# Mutating a helical minibinder against UPF0102 protein AN396_10760

Target, from an unclassified Candidatus Epulonipiscium (possibly one domain of the protein): MQERKTSVEIGKYYEDVAAQFLIDKGYTILKRNYRKKYEGEIDIICQRDDNIVFVEVKYRKSVRYGFPREFITYKKQNRIITVSKYYMMEEYNYDAVYTYDVIEICNDNINHIENAFFGG

Starting binder: SKAKRARIKKRAKRIRKQIRTAKKNLALNKAAMLEEGAPEKDVKDMVRKGRKAIRFHKRLLKAVLAQ

In silico complex, binder last:
């Protein structure tokens, strides 16, 4: 009998959902929960063709406020960009084409927002 | 080869979609930042990064089609 889930378990579930969604779309998962101490974390790093994609997974309970998606704050975008640069240095992938995507999950709907923001 | 040409066409189609999507989301991010009252410097920086990303995709498309 499943009576309760922690916030960690709920987060892992939605990351798993997002990862499978990406696999079904033809992406290869390269890394999950890539963390750089003091800088932050990237939920999913994946690849399709020669494009490396840094993915932030967002779970929302409701879309009550009109717009179906919520933009990631500029501060959070900068943290993700910073962590991604450490990943690229470690893998010597400076020259790969990369994008920053968001997967937004609301109820049963998955919205994959490609090129959601830019790292420069 | 026939297989190589098909792969190039499929890759080019994806890159073209990436360019269209980047242009759309650049405009949406700019509008969202302005609505939130973001400093003008931050808006200009985001637009510069987005335009740079679009130029990279366009160069990649050209290289893929030249194969």
């Amino acid at each position: 009998m499943q009576e309760r889930k922690t916030s960690v378990e709920i987060g892992k579930y939605y990351e798993d959902v997002a990862a499978q969604f990406l696999i079904d779309k033809g992406y290869t998962i390269l890394k999950r929960n890539y963390r750089k101490k003091y800088e932050g974390e990237i939920d999913i790093i994946c690849q399709r063709d020669d494009n490396i994609v840094f993915v932030e997974v967002k779970y929302r309970k409701s879309v009550r406020y009109g717009f179906p998606r919520e933009f990631i704050t500029y501060k959070k975008q900068n943290r993700i960009i910073t962590v991604s640069k450490y990943y690229m240095m470690e893998e010597y992938n400076y020259d790969a084409v990369y994008t920053y995507d968001v997967i937004e999950i609301c109820n049963d709907n998955i919205n994959h927002i490609e090129n959601a923001f830019f790292g420069g | 080869s026939k297989a190589k040409r098909a792969r190039i066409k499929k890759r080019a189609k994806r890159i073209r979609k990436q360019i269209r999507t980047a242009k759309k989301n650049l405009a949406l991010n700019k509008a969202a930042m302005l609505e939130e009252g973001a400093p003008e410097k931050d808006v200009k920086d985001m637009v510069r990064k987005g335009r740079k990303a679009i130029r990279f995709h366009k160069r990649l498309l050209k290289a893929v089609l030249a194969q």

The site runs from the target's Arg48 and acidic Asp49 and Asp50, across the loop from Glu114 to Gly120, to Tyr74 on a helix. The binder's first helix lies along it, with Arg11 and Arg14 at the acidic end, while its second helix reaches the target's Tyr74 and Phe118.

All structures and binding effects here are computed estimates, which only experiments could confirm. Each round mutates the baseline, the best design up to that point.

## Round 1: R14K and L26Q

With R14K and L26Q, predicted binding is much weaker. Lys14 keeps the salt bridge to the target's Asp49 but loses arginine's packing against Arg48. Gln26 still meets the target's Phe118, though a polar amide probably suits that ring less than leucine does. Either change could be responsible.

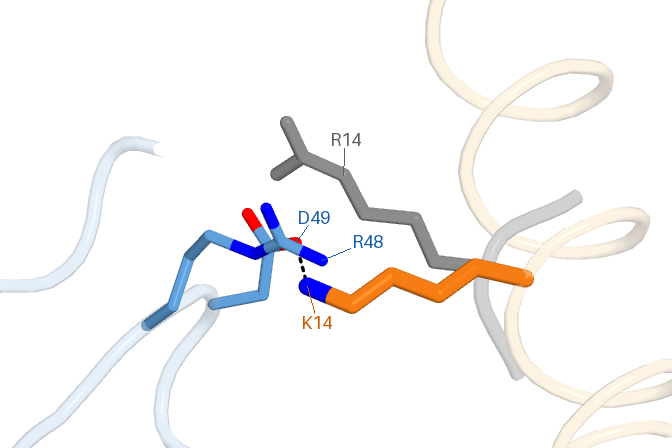
R14K beside the target's Arg48 and Asp49, with the old side chain gray, the new one orange and target residues blue. Only one of the repeated predictions is pictured each time, with dashes for its possible hydrogen bonds; the text goes by what most predictions agree on, which may be fewer bonds.

## Round 2: N29H

N29H makes the design far less likely to bind, by the model. Asn29 hydrogen-bonds to the backbone of the target's Ala116, and with histidine the binder has no reliable placement. The bulkier ring may be unable to reproduce that close contact.

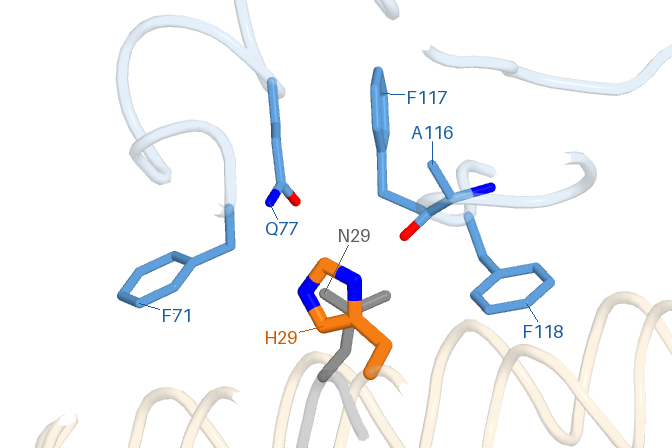
N29H near the target's Gln77, Ala116 and Phe118.

## Round 3: T21S

T21S leaves predicted binding essentially unchanged. Thr21 only grazes the target's Glu114, whereas serine hydrogen-bonds to its backbone. Elsewhere, the binder's Ala32 loses contact with the target's Phe71, perhaps offsetting the gain. The baseline keeps threonine.

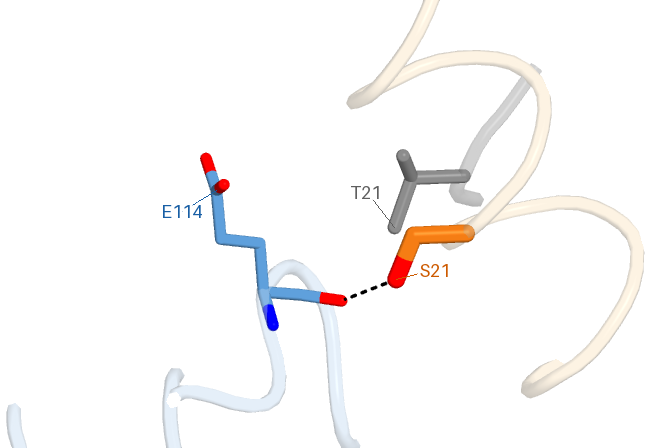
T21S beside the target's Glu114.

## Round 4: A22N and N25H

Together, A22N and N25H sharply weaken predicted binding. Ala22 sits against the target's Asn115 and Phe118, and Asn25 hydrogen-bonds to the backbone of Glu114 and Asn115. The variant has no dependable pose, possibly because two larger side chains crowd this loop.

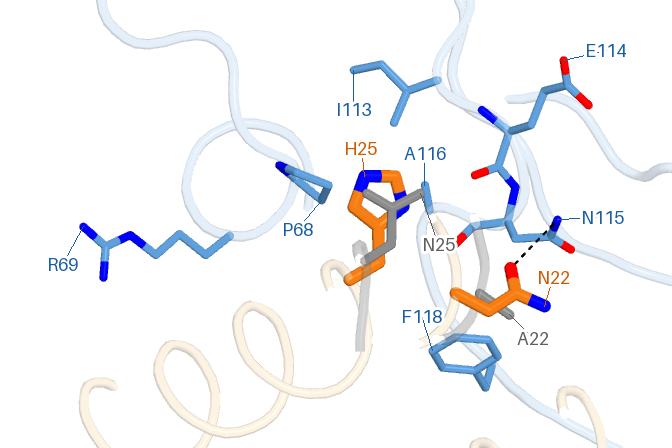
A22N and N25H near the target's Glu114, Asn115, Ala116 and Phe118.

## Round 5: A22T

A22T gives stronger predicted binding and becomes the baseline. Threonine gives up alanine's contact with the target's Asn115 but stays against Phe118, where its small branched side chain may fit more snugly. New contacts also appear: the binder's Arg11 forms a salt bridge with the target's Asp50, Gln18 rests on Asn115, and Met46 on Tyr74.

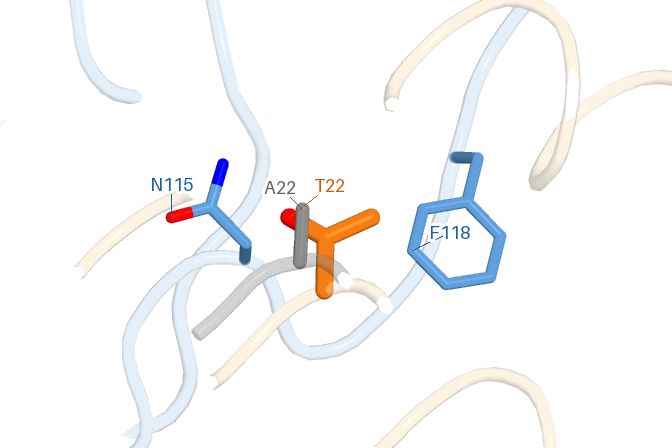
A22T beside the target's Asn115 and Phe118.

## Round 6: N25H and G50Y

The model finds the design with N25H and G50Y much less likely to bind, and cannot place it with confidence. Histidine again replaces the asparagine that bonds to the target's loop backbone, while tyrosine adds a large ring where Gly50 just brushes the target's Phe118. Both His25 variants fare badly, but neither isolates that mutation.

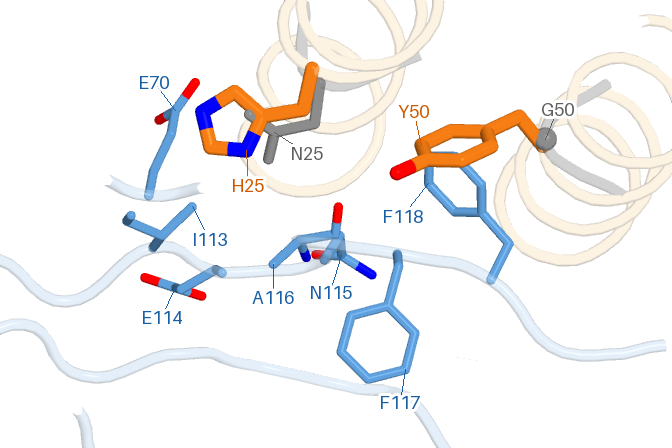
N25H and G50Y, laid onto the earlier design's pose, near the target's Glu114, Asn115 and Phe118.

## Round 7: Q18Y, L26M and D45N

Predicted binding is weaker with Q18Y, L26M and D45N. Tyr18 keeps the contact with the target's Asn115 and adds a backbone hydrogen bond. Met26 still lies on the target's Phe118, and Asn45 still bonds to Tyr74. The binder's Lys49 does lose its own bond to that tyrosine, but the contacts otherwise offer little explanation.

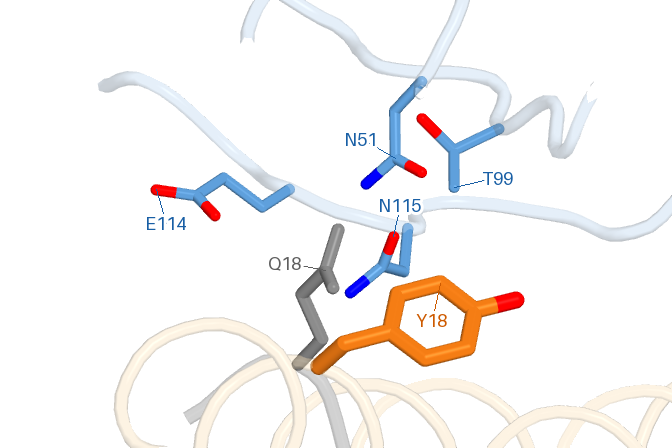
Q18Y near the target's Thr99, Glu114 and Asn115.

## Round 8: T22Y

T22Y weakens predicted binding by a wide margin. Tyrosine keeps threonine's contact with the target's Phe118 and adds a hydrogen bond to the Gly119 backbone, but the binder shifts and its Arg11 leaves the target's Asp49 and Asp50. Position 22 seems to have room for threonine, while an aromatic ring displaces the helix.

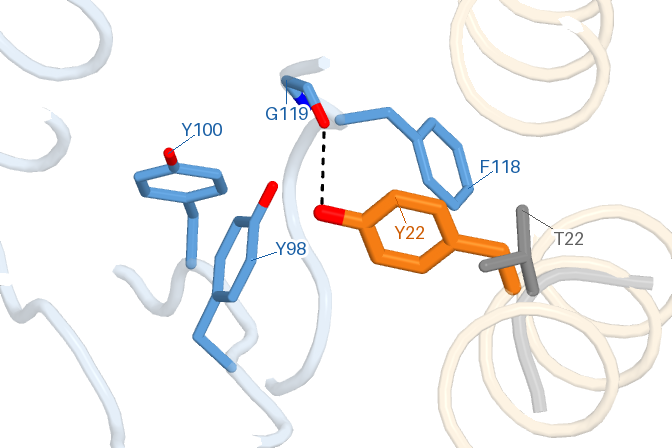
T22Y near the target's Tyr98, Phe118 and Gly119, with the old binder laid onto the new pose.

## Round 9: R14D and Q18S

R14D with Q18S is less likely to bind, by the model. Asp14 makes no lasting contact, forfeiting arginine's salt bridge to the target's Asp49. Ser18 trades packing on the target's Asn115 for a hydrogen bond to Glu114. The pose moves, and salt bridges from the binder's Arg11 and Lys17 break. Reversing a charge near the acidic patch is a plausible cause.

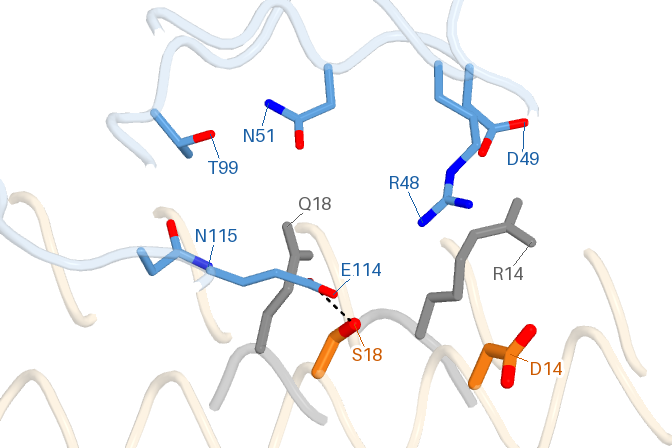
R14D and Q18S near the target's Arg48, Asp49, Glu114 and Asn115.

## Round 10: Q18K

Q18K brings a large drop in predicted binding. Where glutamine rests on the target's Asn115, lysine forms a salt bridge with Glu114 and approaches the like-charged Arg48. Meanwhile, the binder's Lys17 loses its own bridge to Glu114, and Asn25 its bond to the Asn115 backbone. The added charge appears to compete with an existing pairing.

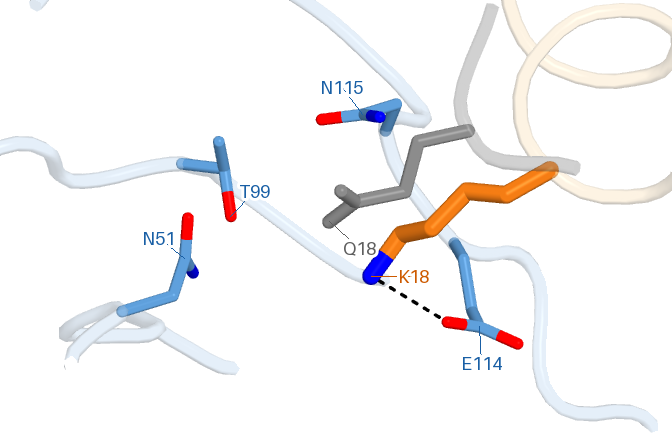
Q18K near the target's Glu114 and Asn115.

## Round 11: Q18V and M46E

Combining Q18V and M46E makes binding far less likely, by the model. Val18 touches the target's Thr99 and makes a backbone hydrogen bond with Asn115. Met46 lies against the target's Tyr74 and Phe118, but glutamate retains only Phe118, and the binder's Lys49 loses its bond to Tyr74. A carboxylate may be unwelcome among these rings, though valine could share the blame.

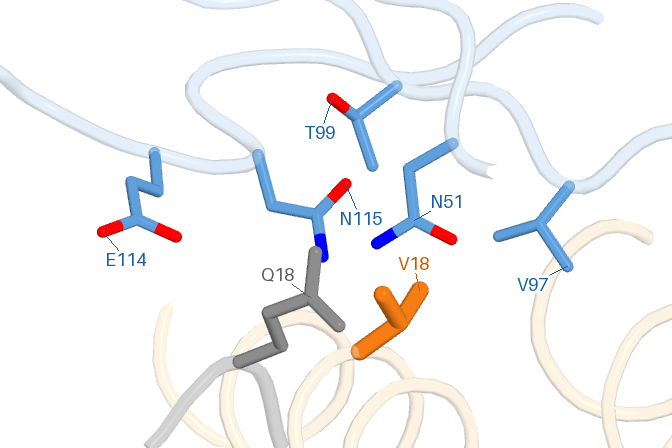
Q18V near the target's Val97, Thr99 and Asn115.

## Round 12: R11M, L26Q and D45E

R11M, L26Q and D45E yield much weaker predicted binding and no trustworthy pose. Methionine cannot replace Arg11's salt bridge to the target's Asp50. Glutamine removes the leucine that covers the target's Phe118, and glutamate lengthens a side chain that bonds to Tyr74. With three contacts disturbed, the cause cannot be narrowed down.

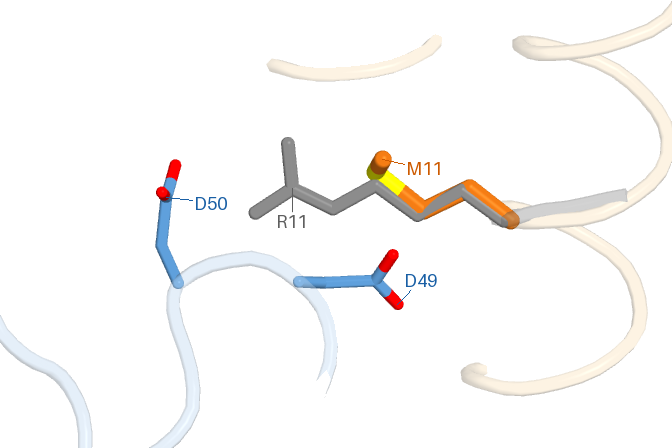
R11M, laid onto the earlier design's pose, beside the target's Asp49 and Asp50.

## Round 13: R11H, M33E and F56Y

By the model, R11H, M33E and F56Y leave the design much less likely to bind. His11 hydrogen-bonds to the target's Asp50 in place of a salt bridge. Glu33 swaps packing on the target's Tyr74 for a hydrogen bond and pairs with Arg69. Tyr56 leaves the target's Val97 and bonds to the backbone of Tyr94 and Ala96. These polar contacts come with a shifted pose, and apparently do not repay the lost packing and charge pairing.

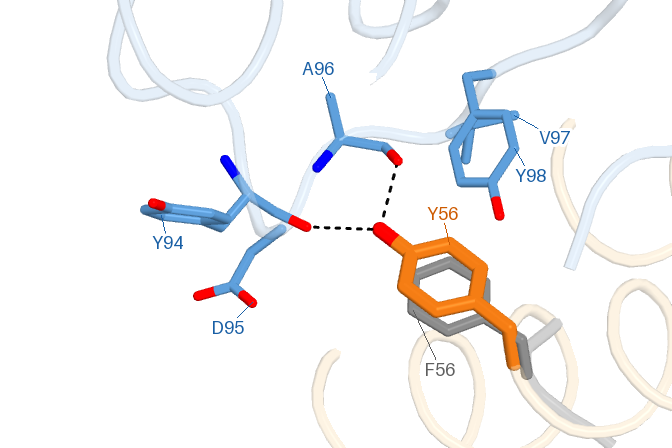
F56Y near the target's Tyr94, Ala96, Val97 and Tyr98, with the old binder laid onto the new pose.

## Round 14: R14A and M46L

Predicted binding weakens with R14A and M46L. Alanine is too short to reach the target's Arg48 or Asp49. Leucine keeps methionine's contact with the target's Phe118 but, like glutamate earlier, misses Tyr74, and the bond from the binder's Lys49 to that tyrosine again disappears. Both sites may contribute.

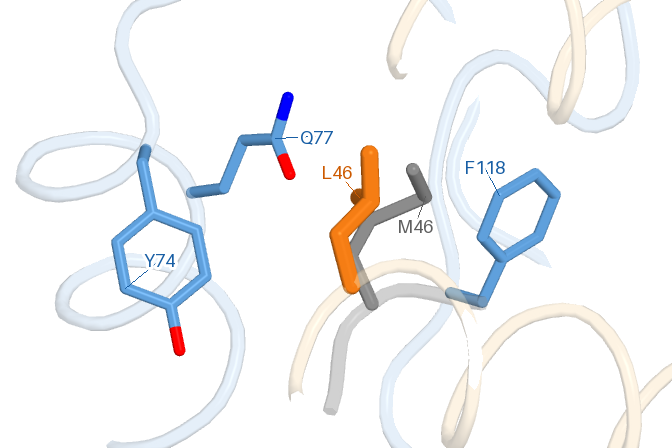
M46L near the target's Tyr74, Gln77 and Phe118.

## Round 15: T21S and H57F

T21S and H57F make the design more likely to bind, by the model, and both are carried forward. Ser21 hydrogen-bonds to the target's Asn115, which threonine hardly reaches. Phe57 gives up histidine's bond to Asn115 and settles against the target's Thr99. Since T21S alone is neutral in round 3, the new nonpolar contact may matter, but the baseline has changed since then and the two could act together.

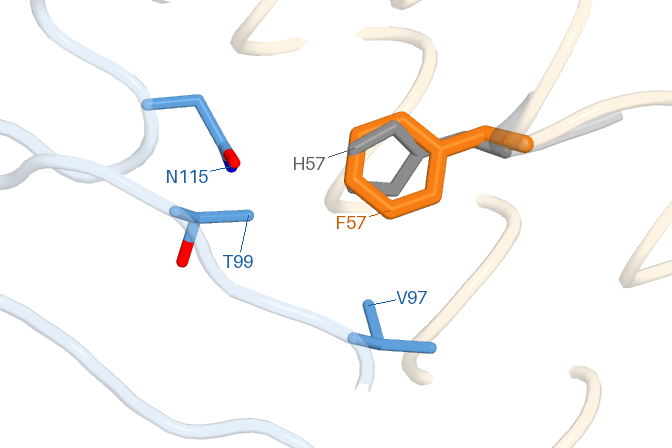
H57F near the target's Val97, Thr99 and Asn115.

## Round 16: R14S and K49M

With R14S and K49M, predicted binding falls steeply and the pose becomes uncertain. Serine removes the charge that pairs with the target's Asp49. Lys49 lies along the target's Phe118 to Gly120 and hydrogen-bonds to Tyr74 and Asn78. Methionine could mimic its nonpolar stem but not its amino group, so both ends of the interface probably suffer.

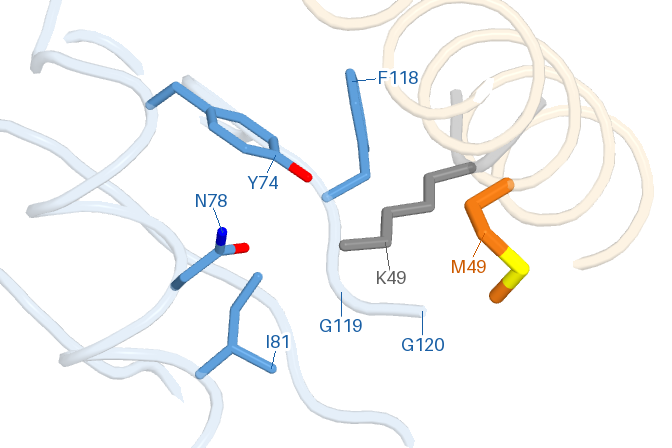
K49M near the target's Tyr74, Asn78, Phe118, Gly119 and Gly120.

## Round 17: R14E

R14E alone gives weaker predicted binding. Glutamate holds no stable contact with the target, and the binder also loses Arg11's bridge to the target's Asp50 and Phe57's contact with Thr99. Arginine's packing on the target's Arg48 and pairing with Asp49 seem to outweigh the like-charge repulsion, consistent with every variant that replaces it.

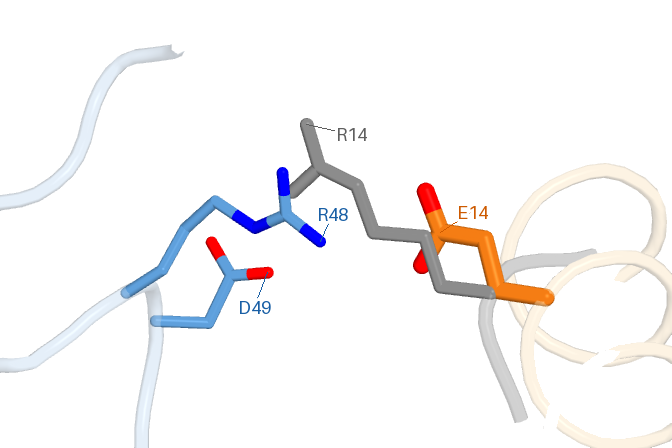
R14E beside the target's Arg48 and Asp49.

## Round 18: Q18S, A38D and K52R

Q18S, A38D and K52R strengthen predicted binding, and all three are kept. Gln18 only skims the target in this baseline, whereas serine hydrogen-bonds to Asn115. Loop position 38 has no persistent target contact before or after. Arg52 stays against the target's Gly120 but loses lysine's backbone hydrogen bond. The binder's Asn29 also gains a bond to the target's Gln77, and Phe57 a contact with Asn115. No single mutation can take the credit, though the result suggests that R14D drives the loss in round 9.

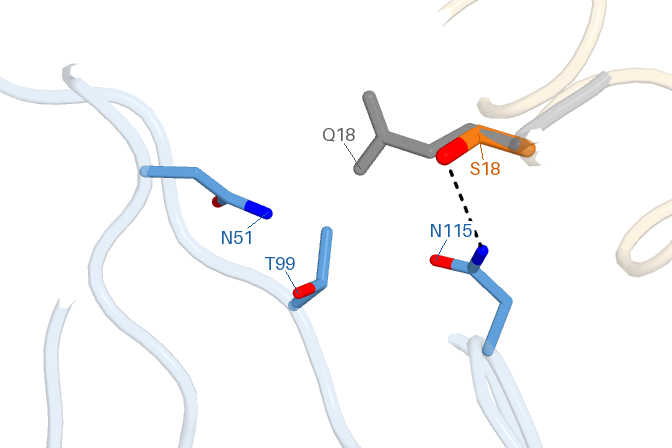
Q18S near the target's Asn51, Thr99 and Asn115.

## The best design and what the target wants

The best design carries Q18S, T21S, A22T, A38D, K52R and H57F. Its interface is confidently modelled, and its predicted binding is much stronger than that of the start.

Final binder: SKAKRARIKKRAKRIRKSIRSTKKNLALNKAAMLEEGDPEKDVKDMVRKGRRAIRFFKRLLKAVLAQ

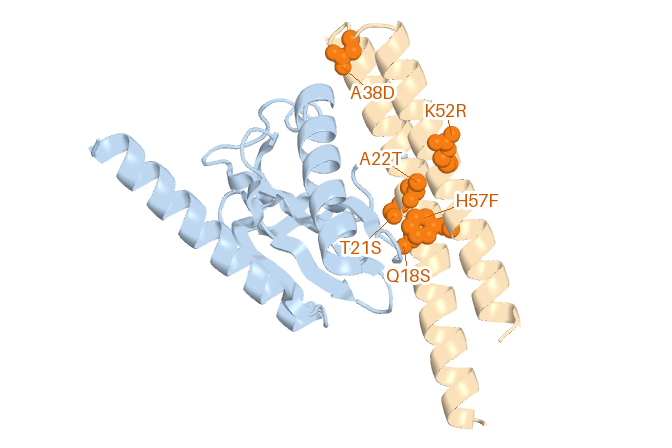
The final complex, with the target pale blue, the binder pale orange and side chains that differ from the start as orange spheres.

At the target's acidic end, the predictions favor arginines at binder positions 11 and 14, paired with Asp50 and Asp49, and Lys17 paired with Glu114. Along the target's Glu114 to Ala116, they favor compact polar side chains: serines at 18 and 21 bonding to Asn115, and asparagines at 25 and 29 bonding to the backbone.

The target's Phe118 and Tyr74 appear to want close nonpolar packing, supplied by the binder's Thr22, Leu26, Met33 and Met46, with hydrogen bonds from Asp45 and Lys49 to Tyr74. The binder's Phe56 and Phe57 cover the target's Val97 and Thr99. Many of these preferences rest on combined mutations and are tentative.

The single mutations give the clearest warnings: the model disfavors glutamate at binder position 14, lysine at 18, tyrosine at 22 and histidine at 29. Above all, the predictions argue against adding a hydrogen bond or salt bridge at the price of displacing the helix or breaking a neighbour's contact.